The target is a helix-turn-helix protein from Cohnella.

Target sequence: MRKTRIPSAKARDEDVLFHGLSERINGLYLQLDPEEREGQIMAKAKKYMRDHLGEPLTLEDVSRLTYVSRSHLSRLFRKRAGQTFLEYLTDLRIEEARRLLSEPGIKIYELAERLGYRDWKHFSRTFKDRTGYGPADYRANLSVKPSE

Starting antibody Fv, numbered sequentially along each chain: VH: DVQLQESGPSLVKPSQTLSLTCSVTGDSDDFPYWSWIRKFPGNRLEYMGYVYVDDYAYYNPSLKSRISITRDTSKNQYYLDLNSVTTEDTATYYCANDFYDYWGQGTLVTVSA VL: DIVLTQSPATLSVTPGNSVSLSCRASQSIGNSLHWYQQKSHESPRLLIKAGTLRMSGIPSRFSGSGSGTDFTLSINSVETEDFGMYFCQQWKGDPVTFGGGTKLEIK

Co-folded model of the target and the binder:
């Protein structure tokens, strides 16, 4: 009867060239596949934007996070998202607004401020442009079955 | 890398319209707020208003019957029109981008009969 | 309007000494207070945003503190390049307003 061998723990060290080196080495490998690198940059950028919707968020902030120039990141948004950074940010904010409007009690000016808008009238116009309804009307439609 | 420059008249007569242009060079496609700010003699600053990247404009209520701020994205230019000026509108006028802290050099406009 | 009251109006200091500039809001503005420097014949420059956040490129001798109604800009060991006007600005209320300024000058 044959004994099954368990590999030594030493085999794990070769797998890792290593996560401790990871930022530098990942950057080097990803430069060999521009499409995959661009996807990772964009995923990181989009996550950061979702986590910081209510802040005075700039493309410069995101460029520092992703270690690419502001100009390069601007081009990536157009190429990969089909939108500018600010158009994408607006879409994220309006989608979050739609979600928050399903909760009773939030006032439109509080919602606007929470989503990073300085002026609630600007928020309301933008919301209507993107959804077809002002925020108050949109909330009212959520409370009643959508009509034609 | 990004530069703003005000242009327009340095002398305007009372009751006329003051029209200024802010020309922007460099990569500014993702700047949301394009503002006009003025500094009076005596170092008092007044925030006049802005135009947003989607053409929404906000005006200081003290000016809103007289002010218009617009942009032309094809020329990368932003404009200030201030109607019915008086000598109290004598100031140095700045165009600026608030969140990125880019400012023009400022242009002194004197309103004098 | 939210009134920002800056004090003192003029502050004379010998280079190397530390100073504090005050900005008081007429109502709470949270931390929505920004500090600008303006030297003669130059455009304003943003030093501190949101009460405490130093902008990139601003020397560490500048710091901001406070929230609500009382805000302070501190300059540790003033250098000759620091002389000029200092303004606070609030973005909380409508309209956006500035303080009256503090002139920092050599003693």

All structures and outcomes here are computed, so each verdict reflects a predicted interface and not a measurement.

Heavy D30I is predicted to impair binding severely. In the starting design, which is the first baseline, this CDR-H1 aspartate lies against target L59 and F85 and hydrogen-bonds to target S74 and the backbone of F85. With isoleucine, no reliable pose emerges. Isoleucine could suit the two nonpolar neighbours, but its side chain cannot accept hydrogen bonds, which suggests that the polar contacts matter more here.

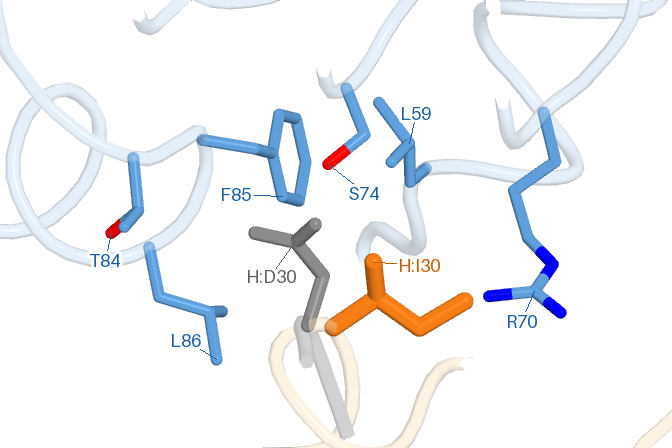
Heavy D30I laid onto the baseline pose near target L59, S74 and F85, with the old side chain gray, the new one orange and target residues blue. Here and below, any dashes link polar atoms that lie close in one sampled model; a bond that most other predictions lack is treated as absent in the text.

Heavy Y50N is expected to reduce affinity. The CDR-H2 tyrosine only grazes target R118 and D119, and asparagine keeps no consistent contact. The pose moves: heavy Y100 loses its packing on target T58 and its hydrogen bond to the backbone of target L59, while heavy F99 takes up contact with T58. The ring may help shape the binding surface, since its own contacts seem too light to explain the loss.

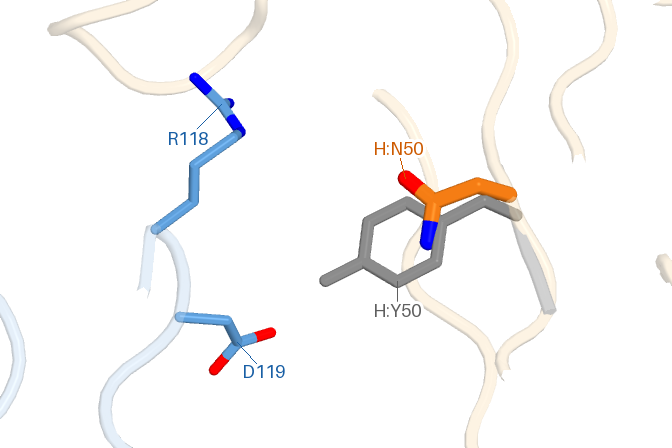
Heavy Y50N with target R118 and D119.

With heavy Y56D, the modelled interface deteriorates sharply. This CDR-H2 tyrosine hydrogen-bonds to target D119 and rests against D119, H122 and R125, whereas the aspartate design cannot be placed with confidence. The replacement removes a broad ring and brings a negative charge toward target D119, and either could contribute. The starting design remains the baseline.

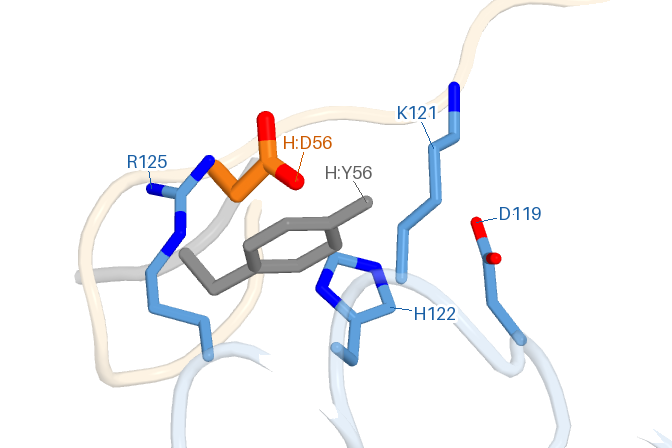
Heavy Y56D with target D119, K121, H122 and R125.

Heavy D29R + heavy Y100Q + light S56G is predicted to improve binding. In CDR-H3, heavy Q100 keeps the packing on target T58 and hydrogen-bonds to that residue, in place of the tyrosine's bond to the backbone of target L59. A flexible amide is a plausible partner for a threonine. In CDR-L2, light G56 brushes target R64, where serine had no lasting contact, and elsewhere heavy Y58 gains packing on target R118.

Heavy D29R, in CDR-H1, looks unfavorable by itself, because it trades a salt bridge with target R78 for two positive charges close together. That bridge is evidently dispensable in this combination, but no single replacement can be credited with the gain. All three are carried into the new baseline.

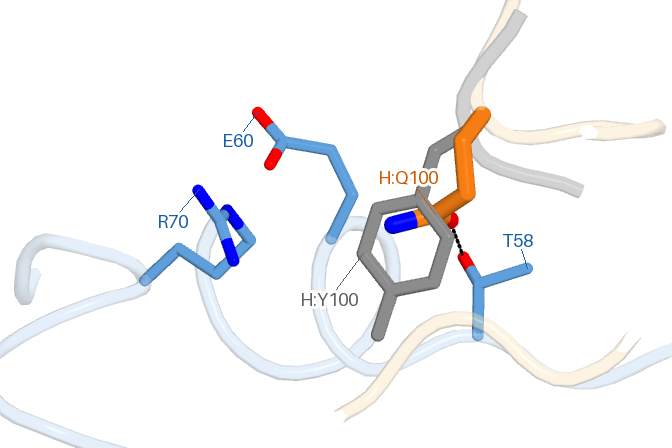
Heavy Y100Q with target T58, E60 and R70, the old binder laid onto the new pose.

Light G56W leaves predicted binding essentially unchanged. Where glycine hardly reaches target R64, tryptophan lies against both R64 and target D15, and the pose shifts. The site seems to have room for a large ring, yet the added contact brings no clear benefit. The baseline keeps glycine.

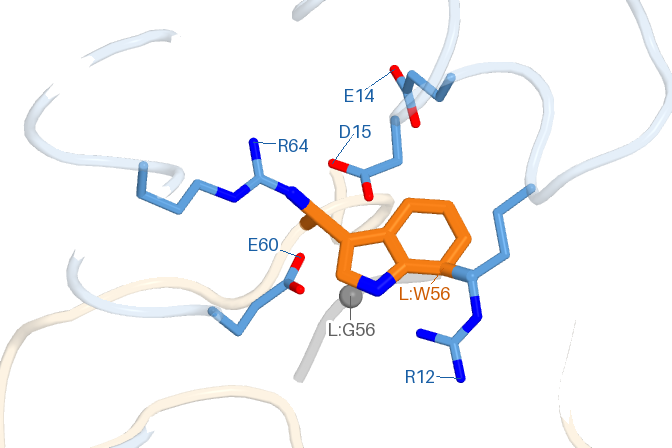
Light G56W with target R12, E14, D15, E60 and R64.

Light P95K is expected to enhance affinity. The CDR-L3 proline makes only glancing contact with target R118, and lysine has no persistent target contact, so the effect appears indirect. As the pose adjusts, heavy D30 regains packing on target F85 and adds a hydrogen bond to the backbone of target L86, while heavy D54 regains packing on target H122. Heavy K64 no longer sits close to the like-charged target K121, though light W91 gives up a backbone hydrogen bond to target R118. Removing the proline's constraint may let the loop, and the Fv with it, settle more favorably. Light K95 joins the baseline.

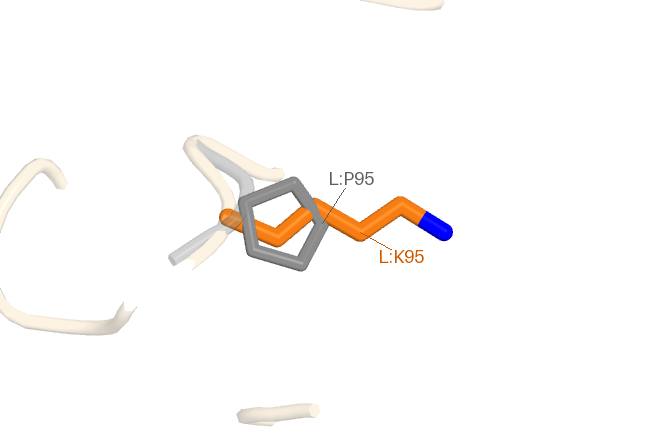
Light P95K, the old binder laid onto the new pose, with no target residue close enough to be drawn.

For light K49H + light A50V + light K92H, the modelled interface deteriorates badly. In the baseline, the framework residue light K49 forms a salt bridge with target D61, packs against target P56 and hydrogen-bonds to its backbone. Light A50 in CDR-L2 also touches P56, and light K92 in CDR-L3 lies against target E113 in a second salt bridge. The new design yields no dependable pose. Histidine is shorter than lysine and mostly uncharged, so both bridges are probably lost, and valine may crowd target P56. These possible causes cannot be separated.

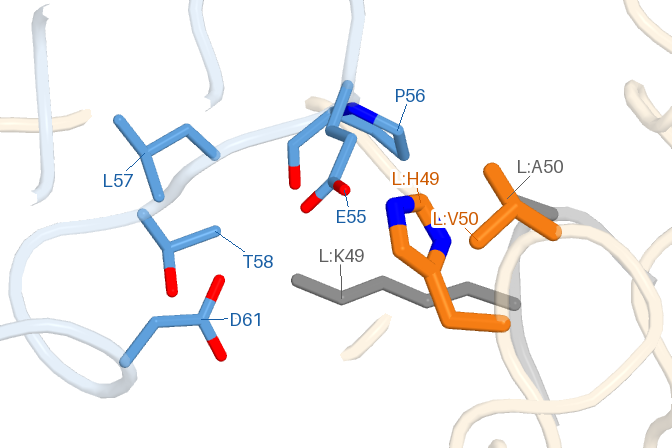
Light K49H and light A50V laid onto the baseline pose near target E55, P56, T58 and D61.

Heavy R29K + heavy F31Y + heavy F99Y is predicted to impair binding substantially. Heavy K29 still holds a positive charge near target R78. Heavy Y31, in CDR-H1, keeps the phenylalanine's packing on target R70 and adds a hydrogen bond to it, while heavy Y99, in CDR-H3, extends its contact from target P56 to T58 as well.

These local gains come with a changed pose that loses three hydrogen bonds: heavy D27 to target R70, heavy D30 to target L86, and heavy D54 to target R125, each involving backbone. Accommodating the extra hydroxyls may cost more than they return, although no replacement is tested alone. None is kept.

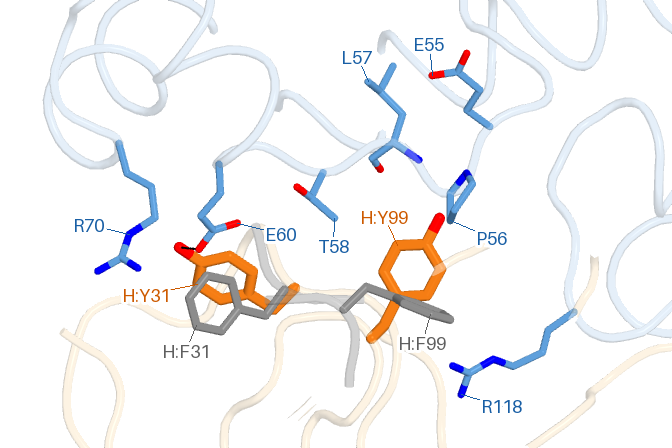
Heavy F99Y and heavy F31Y with target residues including P56, T58, E60 and R70.

A large reduction in affinity is expected from heavy F31H. Phenylalanine packs against target R70, but histidine holds no stable contact. In the altered pose, heavy Y102 packs on and hydrogen-bonds to R70 instead, and light W91 recovers its backbone bond to target R118. Heavy D27 loses its backbone bond to R70, and light K92 its packing on target E113. A nonpolar benzene ring probably suits the arginine's flat, charged end better than the smaller, more polar imidazole.

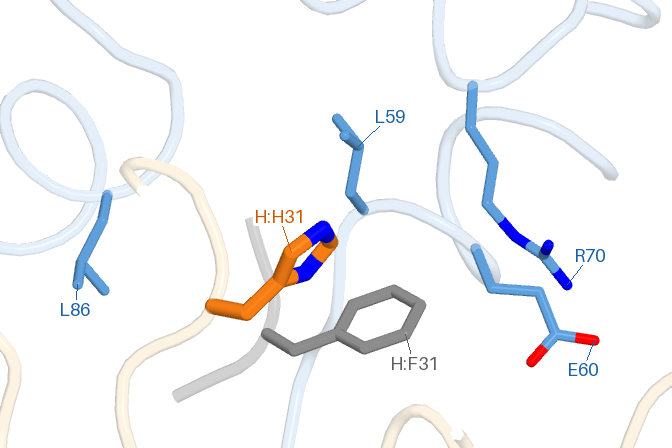
Heavy F31H with target L59, E60, R70 and L86.

The replacement heavy Y56T makes the modelled interface deteriorate greatly. The baseline tyrosine spans target D119, K121, H122 and R125 and hydrogen-bonds to D119, while threonine reaches only R125. The pose changes, and heavy D54 loses its contacts with target H122 and R125. Heavy Y50 now packs on target R118 and H122 and hydrogen-bonds to H122, without making up the difference. Since neutral threonine fares poorly, as aspartate does, the missing reach and surface of the tyrosine explain both results better than charge alone.

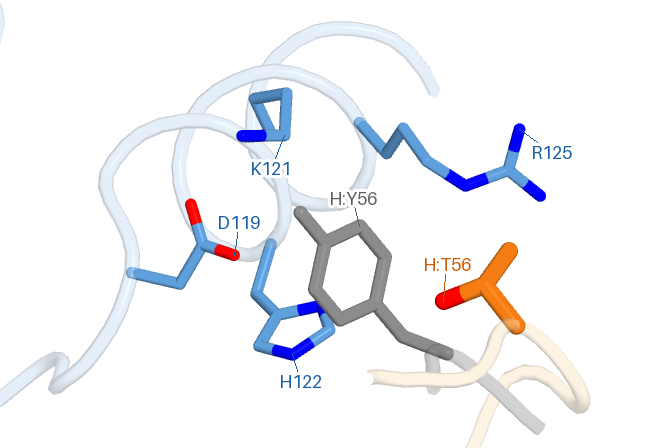
Heavy Y56T with target D119, K121, H122 and R125.

Heavy Y50V is predicted to impair binding strongly. Both side chains merely skim target R118, but the surrounding contacts rearrange. Heavy Y33 packs on R118 and heavy D98 forms a salt bridge with it, while heavy Y58 loses its contact there. Target L86 loses both the hydrogen bond from heavy D30 and the packing of heavy V53, and heavy D54 comes near the like-charged target D129. With both a polar and a nonpolar smaller residue disturbing the pose, the tyrosine's bulk probably supports the neighbouring contacts.

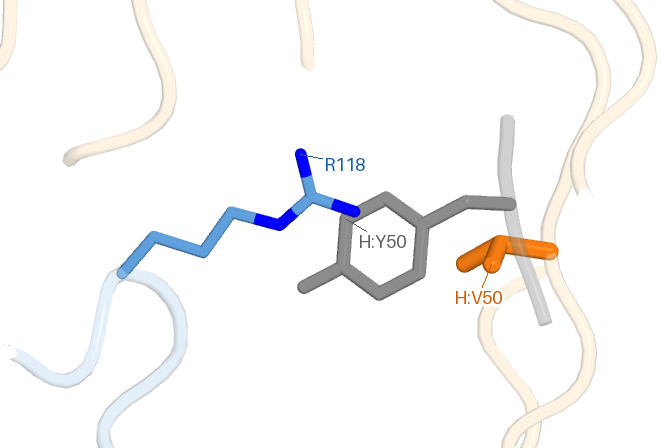
Heavy Y50V with target R118.

Under heavy D30K, expected affinity falls steeply. The baseline aspartate packs on target L59 and F85 and hydrogen-bonds to target S74 and the backbone of F85 and L86. Lysine retains only a faint touch on L86. The pose moves, costing heavy D27 its bond to target R70 and heavy V53 its packing on target L86, although heavy Y102 gains a bond to R70. Backbone NH groups call for an acceptor, a role that lysine's side chain cannot fill.

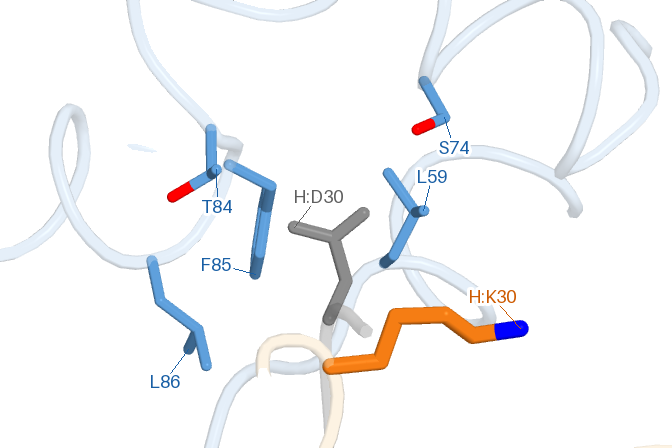
Heavy D30K with target L59, S74, T84, F85 and L86.

The design carrying heavy D30W is also predicted to impair binding heavily. In a shifted pose, tryptophan lies against target L59 and R70 but makes none of the aspartate's hydrogen bonds. As with isoleucine and lysine, the likely problem is the absence of a compact acceptor, for which a larger surface does not compensate.

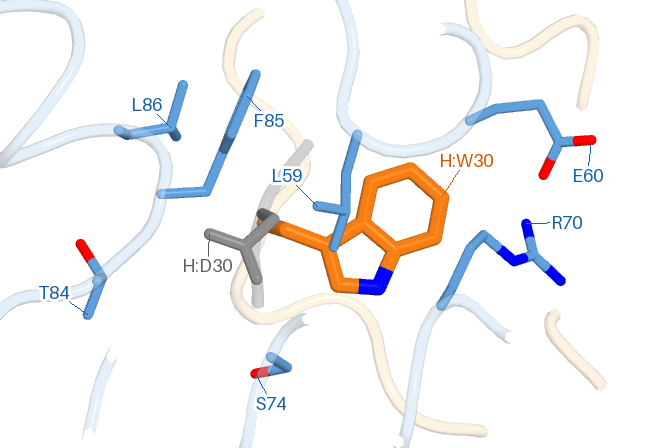
Heavy D30W with target residues including L59, R70, S74, F85 and L86.

With heavy D30E + heavy Y50G + light D94E, the modelled interface deteriorates drastically. No trustworthy pose is found. Heavy E30 keeps the negative charge but may be too long for the bonds to target S74, F85 and L86. Heavy G50 removes a ring already sensitive to replacement, and light E94 lengthens a CDR-L3 residue that scarcely meets target R118. Heavy Y50G could account for much of the loss, so glutamate's effect at heavy position 30 remains unresolved. The baseline stands.

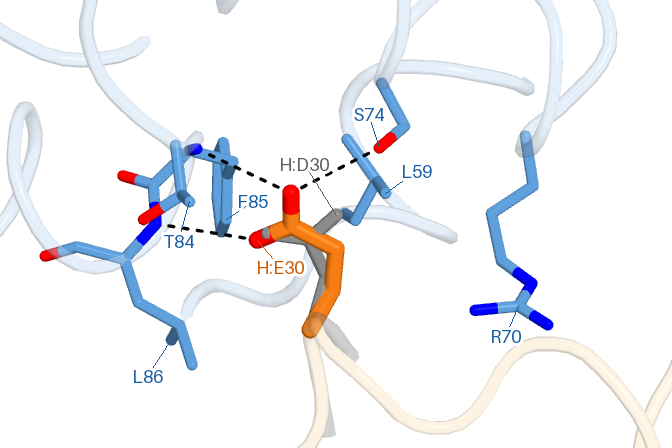
Heavy D30E with target L59, R70, S74, T84, F85 and L86.

The best design is heavy D29R + heavy Y100Q + light S56G + light P95K. Its interface is predicted with confidence, and its expected affinity is far greater than that of the starting design.

Final sequences: VH: DVQLQESGPSLVKPSQTLSLTCSVTGDSRDFPYWSWIRKFPGNRLEYMGYVYVDDYAYYNPSLKSRISITRDTSKNQYYLDLNSVTTEDTATYYCANDFQDYWGQGTLVTVSA VL: DIVLTQSPATLSVTPGNSVSLSCRASQSIGNSLHWYQQKSHESPRLLIKAGTLRMGGIPSRFSGSGSGTDFTLSINSVETEDFGMYFCQQWKGDKVTFGGGTKLEIK

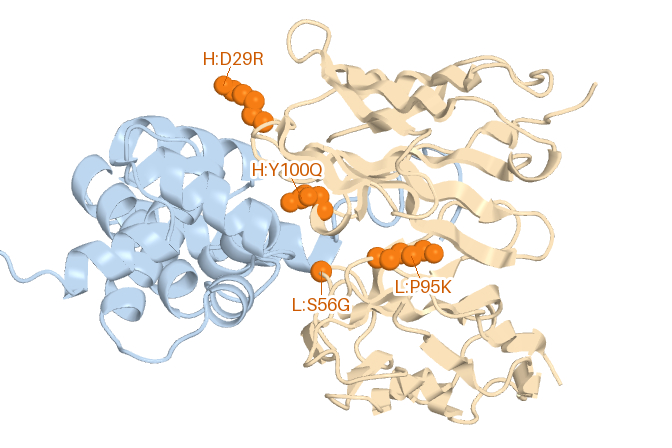
The final complex, with the target pale blue, the binder pale orange and side chains that differ from the start as orange spheres.

Against this target, the predictions favor a short hydrogen-bond acceptor, aspartate, at heavy position 30, facing target S74 and the backbone of F85 and L86. They favor phenylalanine at heavy 31 against target R70, and tyrosine at heavy 56 across target D119, K121, H122 and R125. Tyrosine is also preferred at heavy 50, apparently as support. Lysines at light 49 and 92 complement target D61 and E113, and light A50 fits beside target P56, though these three are tested only together. Glutamine at heavy 100 is compatible with target T58, light 56 accepts glycine or tryptophan, and lysine is favored over proline at light 95 despite making no steady contact.

The predictions argue against nonpolar or positive side chains at heavy 30, histidine at heavy 31, and smaller residues at heavy 50 or 56. They also give little reason to value a new contact or salt bridge if it comes with a shift that breaks the existing hydrogen bonds of CDR-H1 and CDR-H2.